The target is the ferredoxin subunit of a bifunctional 3-phenylpropionate/cinnamic acid dioxygenase from Chloroflexota.

Target sequence: MYQKIGHLNDFKNNQIVTYFYDDREILTVKIQDEIFAVDNICSHAEEQLCEGAVIENEIECPRHGARFNLKTGEATEGPALLPIDTFNIKMSDNGDILIES

The site was mostly loops: S43 to E46 with nearby H64, the stretch from L81 to D85, and D23 beside the strand residue R24. The binder was a nanobody (VHH), numbered sequentially along its chain.

Starting design: QVQLQESGGGLVQAGGSLRLSCAGSGRTLSGFAMAWFRQAPGKEREFVSSIRMSNGRTVYRDSVKGRFTIARDNAANAVYLQMNSLKPEDTAVYYCAAFDFEEDKNYWGQGTQVTVSS

Predicted structure:
Amino acid sequence: MYQKIGHLNDFKNNQIVTYFYDDREILTVKIQDEIFAVDNICSHAEEQLCEGAVIENEIECPRHGARFNLKTGEATEGPALLPIDTFNIKMSDNGDILIES
Amino acid sequence: QVQLQESGGGLVQAGGSLRLSCAGSGRTLSGFAMAWFRQAPGKEREFVSSIRMSNGRTVYRDSVKGRFTIARDNAANAVYLQMNSLKPEDTAVYYCAAFDFEEDKNYWGQGTQVTVSS
Repeated sequence: MYQKIGHLNDFKNNQIVTYFYDDREILTVKIQDEIFAVDNICSHAEEQLCEGAVIENEIECPRHGARFNLKTGEATEGPALLPIDTFNIKMSDNGDILIES
Repeated sequence: QVQLQESGGGLVQAGGSLRLSCAGSGRTLSGFAMAWFRQAPGKEREFVSSIRMSNGRTVYRDSVKGRFTIARDNAANAVYLQMNSLKPEDTAVYYCAAFDFEEDKNYWGQGTQVTVSS
């Protein structure tokens, strides 16, 4: 089942948007025509990833520089060894952002 | 200082089930992220599943999602991995690991062998 959590217009001034869904903080990142959704909490230091930087297809934690692949959630660089959770997202033709529950 | 002891490995036929246990001593595990990793011969160690002991939040490697379940028992100072629908590619040494967010330290068990025959 997919539910609307936002709209593409939320990204017009920001590459990164945070949503709350099912008691989770969800980091969403728009890269070109794709949107990726991962857990907003870094697995290494419990910091909010929305305060970090997007580098190509990765998000970098602002505290210790741990990096995570936005598609898979895998830890790719820095001190983190544990992945972060990912969420299935799609965009509808009218710009709605939908998350699979 | 944390010591981790895995148990529950063994030989099982494809399609079967095993339950791995990881018992902690030295400190309570309640402040840790606990995880299972595995390593097959000639391959690099890979992540299987993790759980935060404080709130029970879990993460799974895609290839085991729906088949493996990680669980915590804070009272027993332990974490478990229920492995169902086992496949030959799940054959590996399985390691329990503890990750201390505050001290940036990792602790590892000695591993338990899981062998899945076809």

All structures and binding outcomes here were computed from models of the complex, and none was measured. Each candidate was made from the best design so far and compared with it.

## Candidate 1: R57W+F99H

The binder's R57, in CDR2, formed a salt bridge with the target's D39 but also lay against the like-charged R24. F99, in CDR3, rested on the target's L81 and L82. The predicted effect of R57W+F99H on binding was strongly favorable, and both swaps were carried forward.

W57 lay against R24 without the repulsion, while H99 contacted the target's H44 and hydrogen-bonded to its backbone. Elsewhere, the binder's V59 reached D85, and its N106 and W108 reached L81. Charge relief and the new bond may both have helped, but their shares could not be separated.

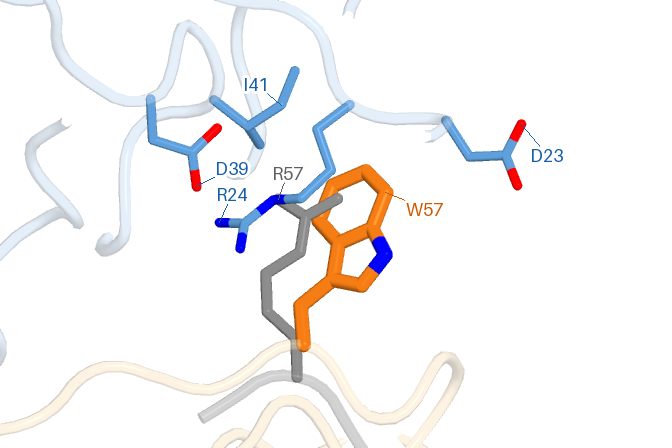
R57W near the target's D23, R24, D39 and I41, with the old side chain gray, the new one orange and target residues blue. Throughout, dashed lines are the polar contacts of just the one model drawn; the description keeps to bonds found in a majority of the models.

## Candidate 2: W57E+F101R

The binder's W57 touched the target's R24, and F101, in CDR3, lay against H44 and E46. The W57E+F101R variant lost much of its predicted affinity and was dropped.

It could not be placed reliably on the target. The new charges looked complementary to R24 and E46, but probably could not replace the broad contact of aromatic rings.

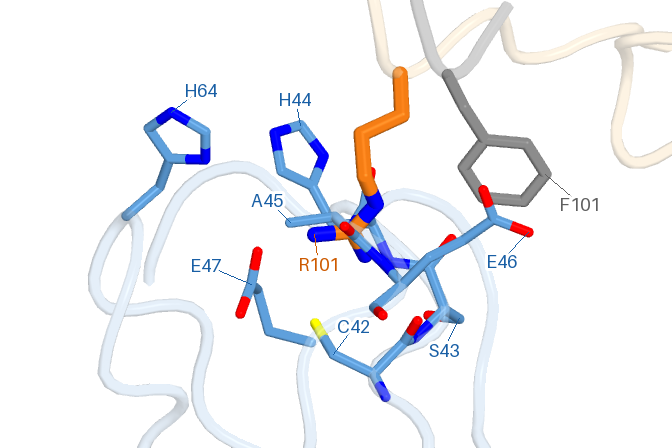
F101R laid onto the earlier design's pose, near the target's C42 to E47 and H64.

## Candidate 3: F101W+N106Y

These swaps enlarged the binder's F101, which met the target's H44 and E46, and N106, a CDR3 residue touching L81. The variant was predicted to bind far worse and was set aside.

No dependable pose emerged. Either larger side chain may have crowded the interface.

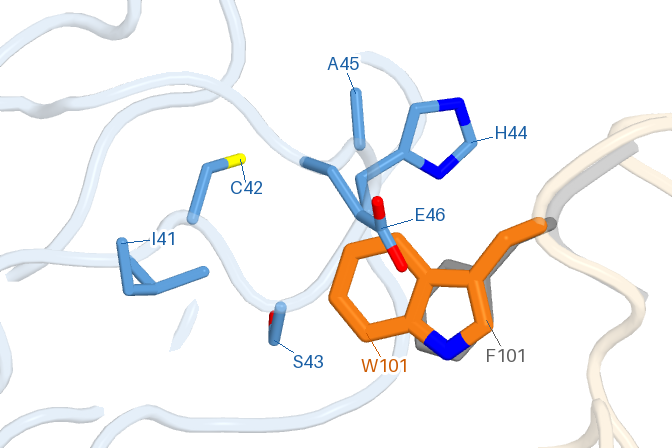
F101W beside the target's I41 to E46.

## Candidate 4: N106V

Here the binder's N106, beside the target's L81, alone became valine. The computed effect on binding was unfavorable, so asparagine stayed.

V106 still touched L81, leaving the loss unexplained by contacts. A hydrophobic neighbor evidently did not guarantee that a hydrophobic swap would help.

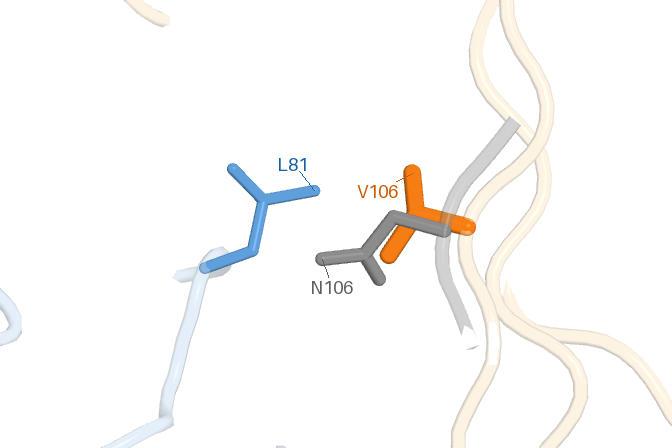
N106V beside the target's L81.

## Candidate 5: D104L

The binder's D104, in CDR3, hydrogen-bonded to the target's H44. The D104L variant gained predicted affinity and became the best design so far.

L104 gave up the bond but nestled against H44 and A45, and the binder's F101 picked up S43. Covering this loop with a nonpolar side chain was probably worth more than a hydrogen bond from a carboxylate, which is costly to strip of water.

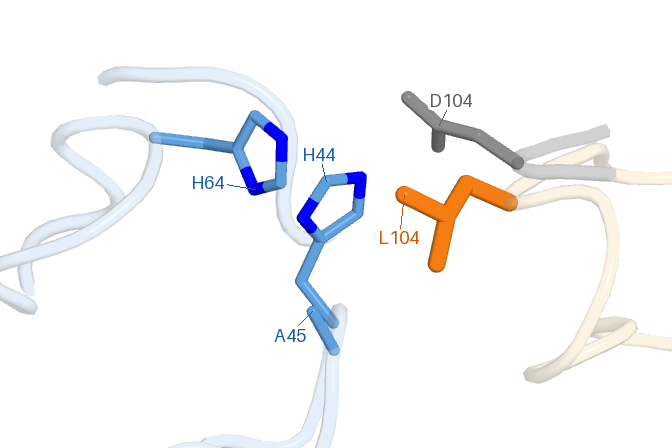
D104L near the target's H44, A45 and H64.

## Candidate 6: L104R+N106S

The binder's L104 covered the target's H44 and A45, while N106 met L81. With L104R+N106S, modeled binding was far weaker, and neither swap was kept.

The complex had no trustworthy arrangement. Arginine may have put charge where nonpolar contact was useful, and serine may have fallen short of L81.

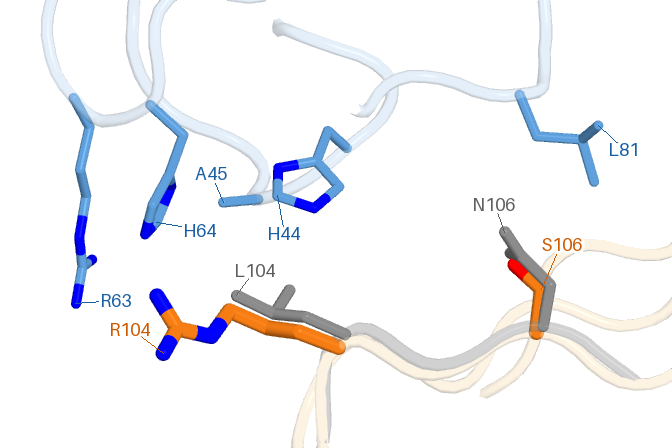
L104R+N106S laid onto the earlier design's pose, near the target's H44, A45, R63, H64 and L81.

## Candidate 7: W57D+F101K

The binder's W57 lay against the target's R24, and F101 now spanned S43, H44 and E46. The prediction for W57D+F101K was strongly unfavorable, and the pair was discarded.

Its position on the target was uncertain. As in candidate 2, trading both rings for charges probably removed too much contact surface, though neither swap was isolated.

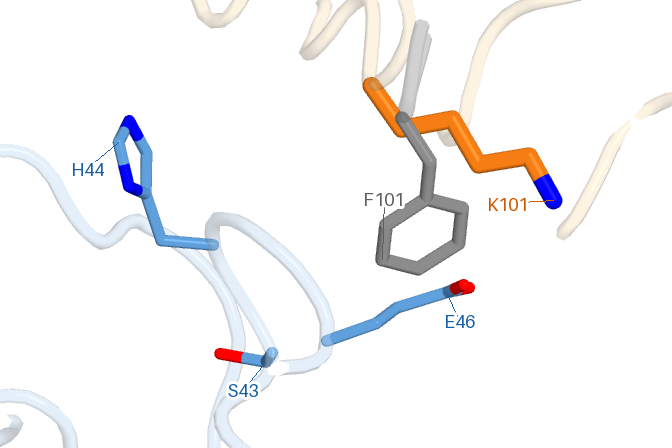
F101K near the target's S43, H44 and E46.

## Candidate 8: L104H

Histidine replaced the binder's L104 over the target's H44 and A45. The variant lost predicted affinity, so leucine remained.

H104 kept those contacts, reached H64 and hydrogen-bonded to the backbone of H44. The extra interactions apparently did not pay for burying a polar ring, consistent with leucine's earlier advantage over aspartate.

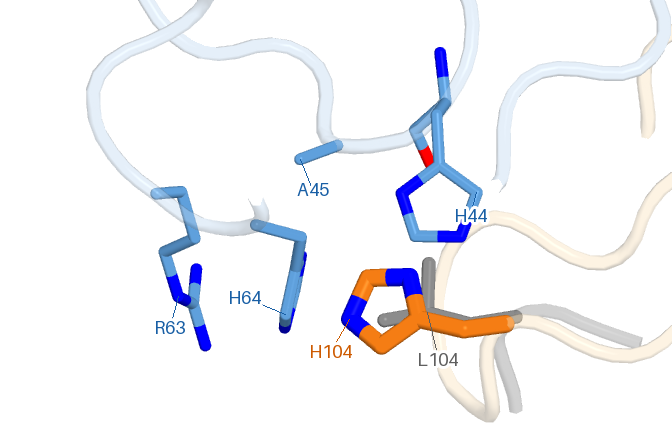
L104H near the target's H44, A45, R63 and H64.

## Candidate 9: S50Q+W57E

In CDR2, the binder's S50 only grazed the target's L82, while W57 leaned on R24. S50Q+W57E was expected to bind far worse and went no further.

No convincing complex formed in the model. Glutamine may have crowded L82. Every candidate with an acid at 57 had also fared badly, perhaps because the target's D23 and D39 lay nearby, but each carried a second swap.

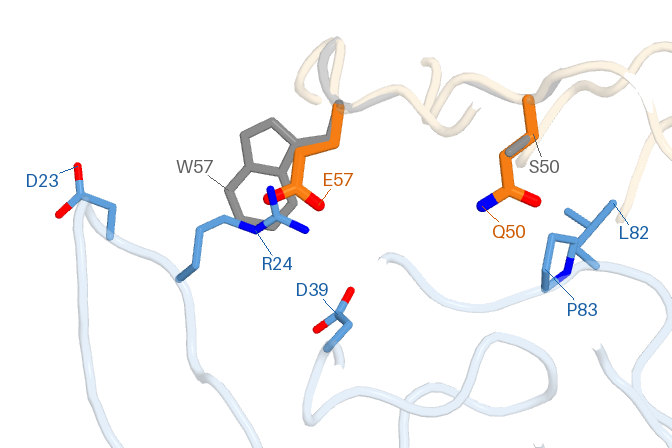
S50Q+W57E laid onto the earlier design's pose, near the target's D23, R24, D39, L82 and P83.

## Candidate 10: R52Y+N106P

The binder's R52, in CDR2, formed a salt bridge with the target's E46, and N106 touched L81. The computed effect of R52Y+N106P was strongly unfavorable, so both original residues stayed.

The pose was unreliable. Tyrosine could not supply the salt bridge, and proline may have distorted CDR3. Either could account for the result.

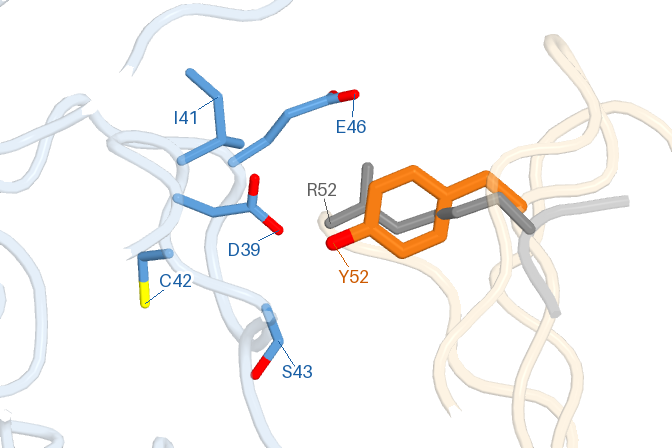
R52Y near the target's D39, I41, C42, S43 and E46.

## Candidate 11: H99S

The binder's H99 sat against the target's H44 and hydrogen-bonded to its backbone. The H99S variant suffered a large loss of predicted affinity and was rejected.

This single swap left the binder without a well-defined placement. Serine can hydrogen-bond, but was probably too short to reach the backbone or fill the ring's space.

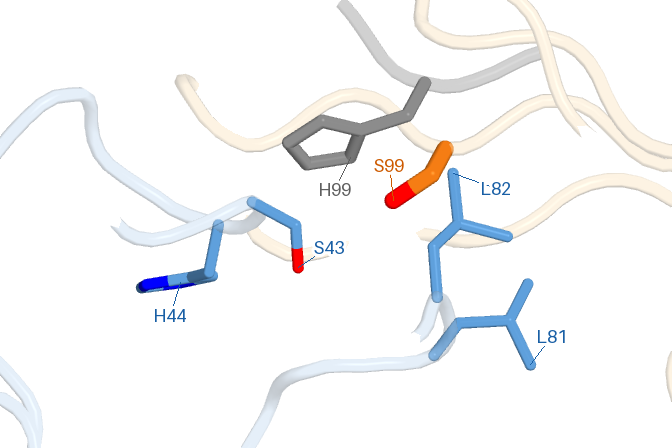
H99S near the target's S43, H44, L81 and L82.

## Candidate 12: A33G

The binder's A33, in CDR1, just brushed the target's L82. Without its methyl group, the design was predicted to bind far worse, and alanine was retained.

G33 still brushed L82, but other contacts shifted. The binder's A97 gained L81, and H99 and F101 gained L82, whereas F37 lost L82, V59 lost D85 and F101 lost H44. The methyl probably supported the surrounding side chains or restrained the loop.

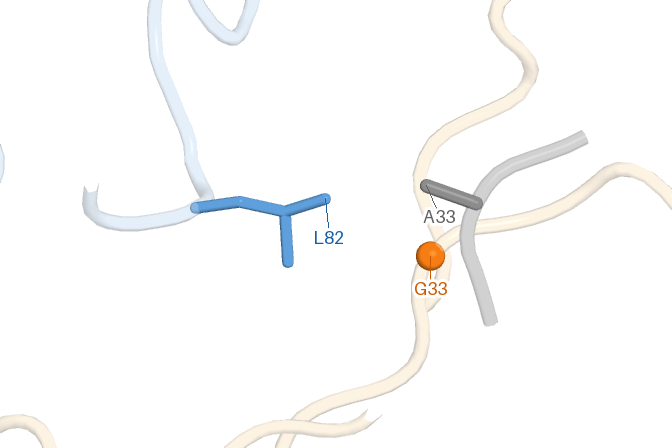
A33G beside the target's L82.

## Candidate 13: W57R+N106D

This pair restored arginine in place of the binder's W57, beside the target's R24, and put aspartate in place of N106, beside L81. The predicted effect on binding was neutral, and the best design so far stood.

Both contacts survived, with R57 again close to R24's like charge. Unless aspartate offset a loss, tryptophan was not essential, which hinted that F99H mattered more in candidate 1. Aspartate's resemblance in shape to asparagine may explain its tolerance.

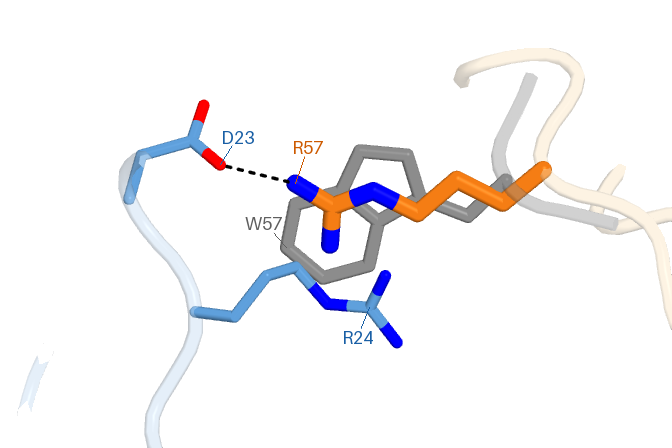
W57R near the target's D23 and R24.

## Candidate 14: N106H

The binder's N106, next to the target's L81, became histidine. The N106H variant had lower predicted affinity and was not kept.

H106 maintained the L81 contact, so no lost interaction explained the drop. The position may prefer the compact polar shape shared by asparagine and aspartate.

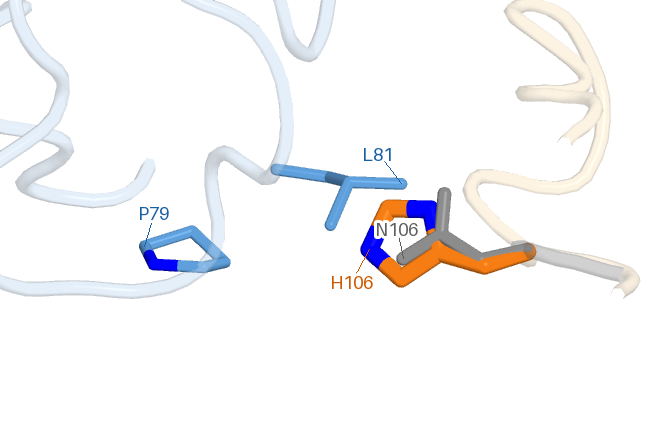
N106H near the target's P79 and L81.

## Candidate 15: T58S+H99Y

The binder's T58, in CDR2, made only glancing contact with the target's D85, while H99 held H44 through contact and a backbone hydrogen bond. T58S+H99Y bound far worse in the prediction and was dropped.

No credible pose was found. Tyrosine probably could not reproduce histidine's bonding geometry, although a contribution from T58S could not be excluded.

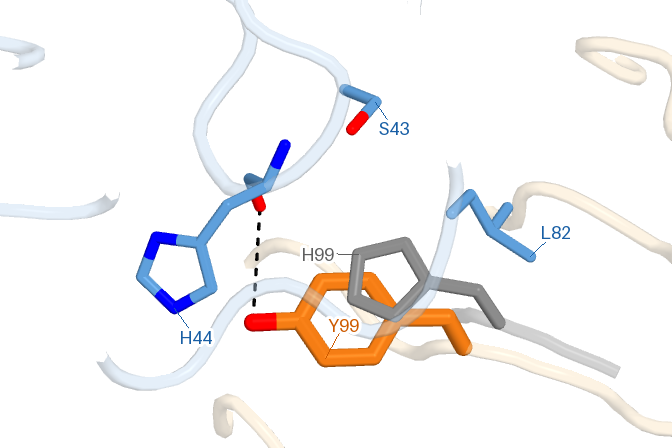
H99Y near the target's S43, H44 and L82.

## Candidate 16: N106V

Valine again replaced the binder's N106 beside the target's L81, now with L104 present. The modeled effect on binding was strongly unfavorable, and asparagine stayed.

The drop was larger than in candidate 4, yet V106 again touched L81. Its branching close to the backbone may have disturbed CDR3, something the contacts did not show.

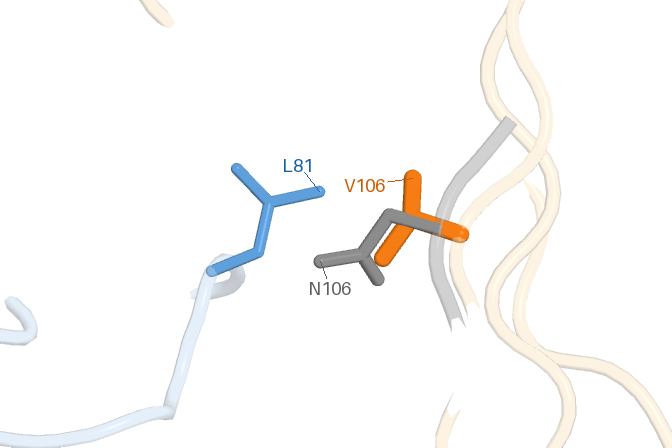
N106V next to the target's L81.

## Candidate 17: V59I

The binder's V59, in CDR2, rested against the target's D85. The V59I variant gained predicted affinity and became the best design so far.

I59 kept D85 and extended to P83 and I84. The extra carbon probably filled space along this largely nonpolar stretch while preserving valine's branched shape.

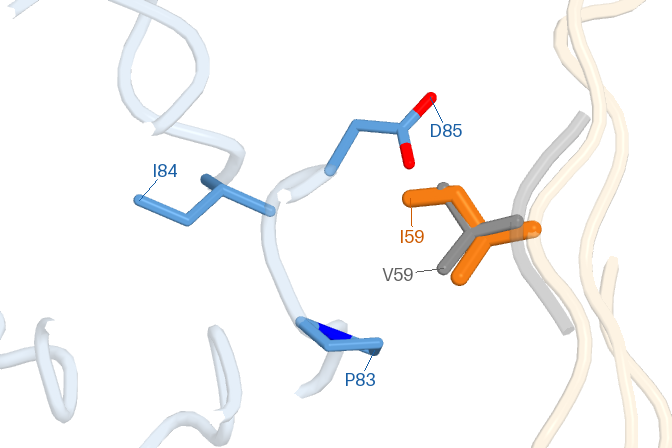
V59I near the target's P83, I84 and D85.

## Candidate 18: E102D

The binder's E102, in CDR3, had no lasting contact with the target. E102D was predicted to bind about the same and was not adopted.

D102 made no stable contact either. Shortening a side chain away from the interface while keeping its charge probably changed little.

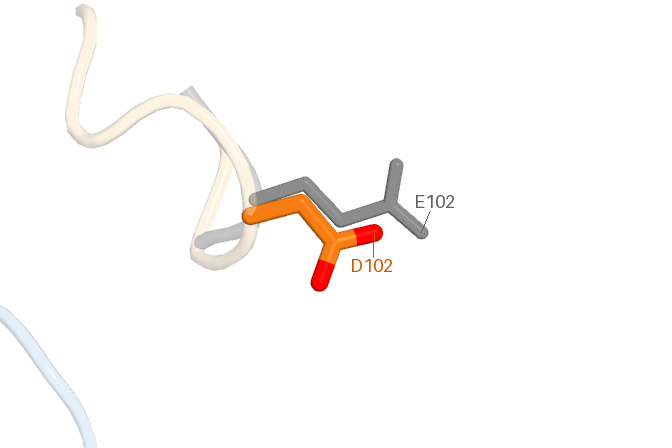
E102D, with no target residue close enough to be drawn.

## Final design and the target's preferences

The best design overall was candidate 17, carrying R57W+V59I+F99H+D104L. It had a confidently modeled interface and was predicted to bind far better than the start.

Final sequence: QVQLQESGGGLVQAGGSLRLSCAGSGRTLSGFAMAWFRQAPGKEREFVSSIRMSNGWTIYRDSVKGRFTIARDNAANAVYLQMNSLKPEDTAVYYCAAHDFEELKNYWGQGTQVTVSS

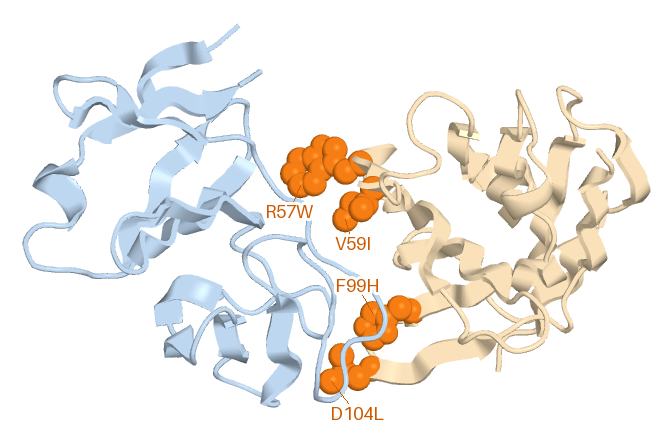
The whole final complex, with the target pale blue, the binder pale orange and side chains that differ from the start as orange spheres.

Around the target's S43 to E46 loop, the predictions favored histidine at binder position 99 for its backbone hydrogen bond, and leucine at 104 for nonpolar cover. F101 and the R52 salt bridge to E46 completed this patch, though both were only replaced alongside other swaps.

Along the target's L81 to D85, the predictions favored isoleucine at binder position 59, asparagine or possibly aspartate at 106, and alanine over glycine at 33. The framework residues F37, F47 and W108 supplied aromatic contact there and were never varied. Against the target's R24, tryptophan served at 57, and arginine appeared tolerable in combination with N106D.

The predictions disfavored shrinking H99, polar residues at 104, and valine or histidine at 106. On evidence from paired swaps only, they also argued against acids at 57 and charged or bulkier residues at 101.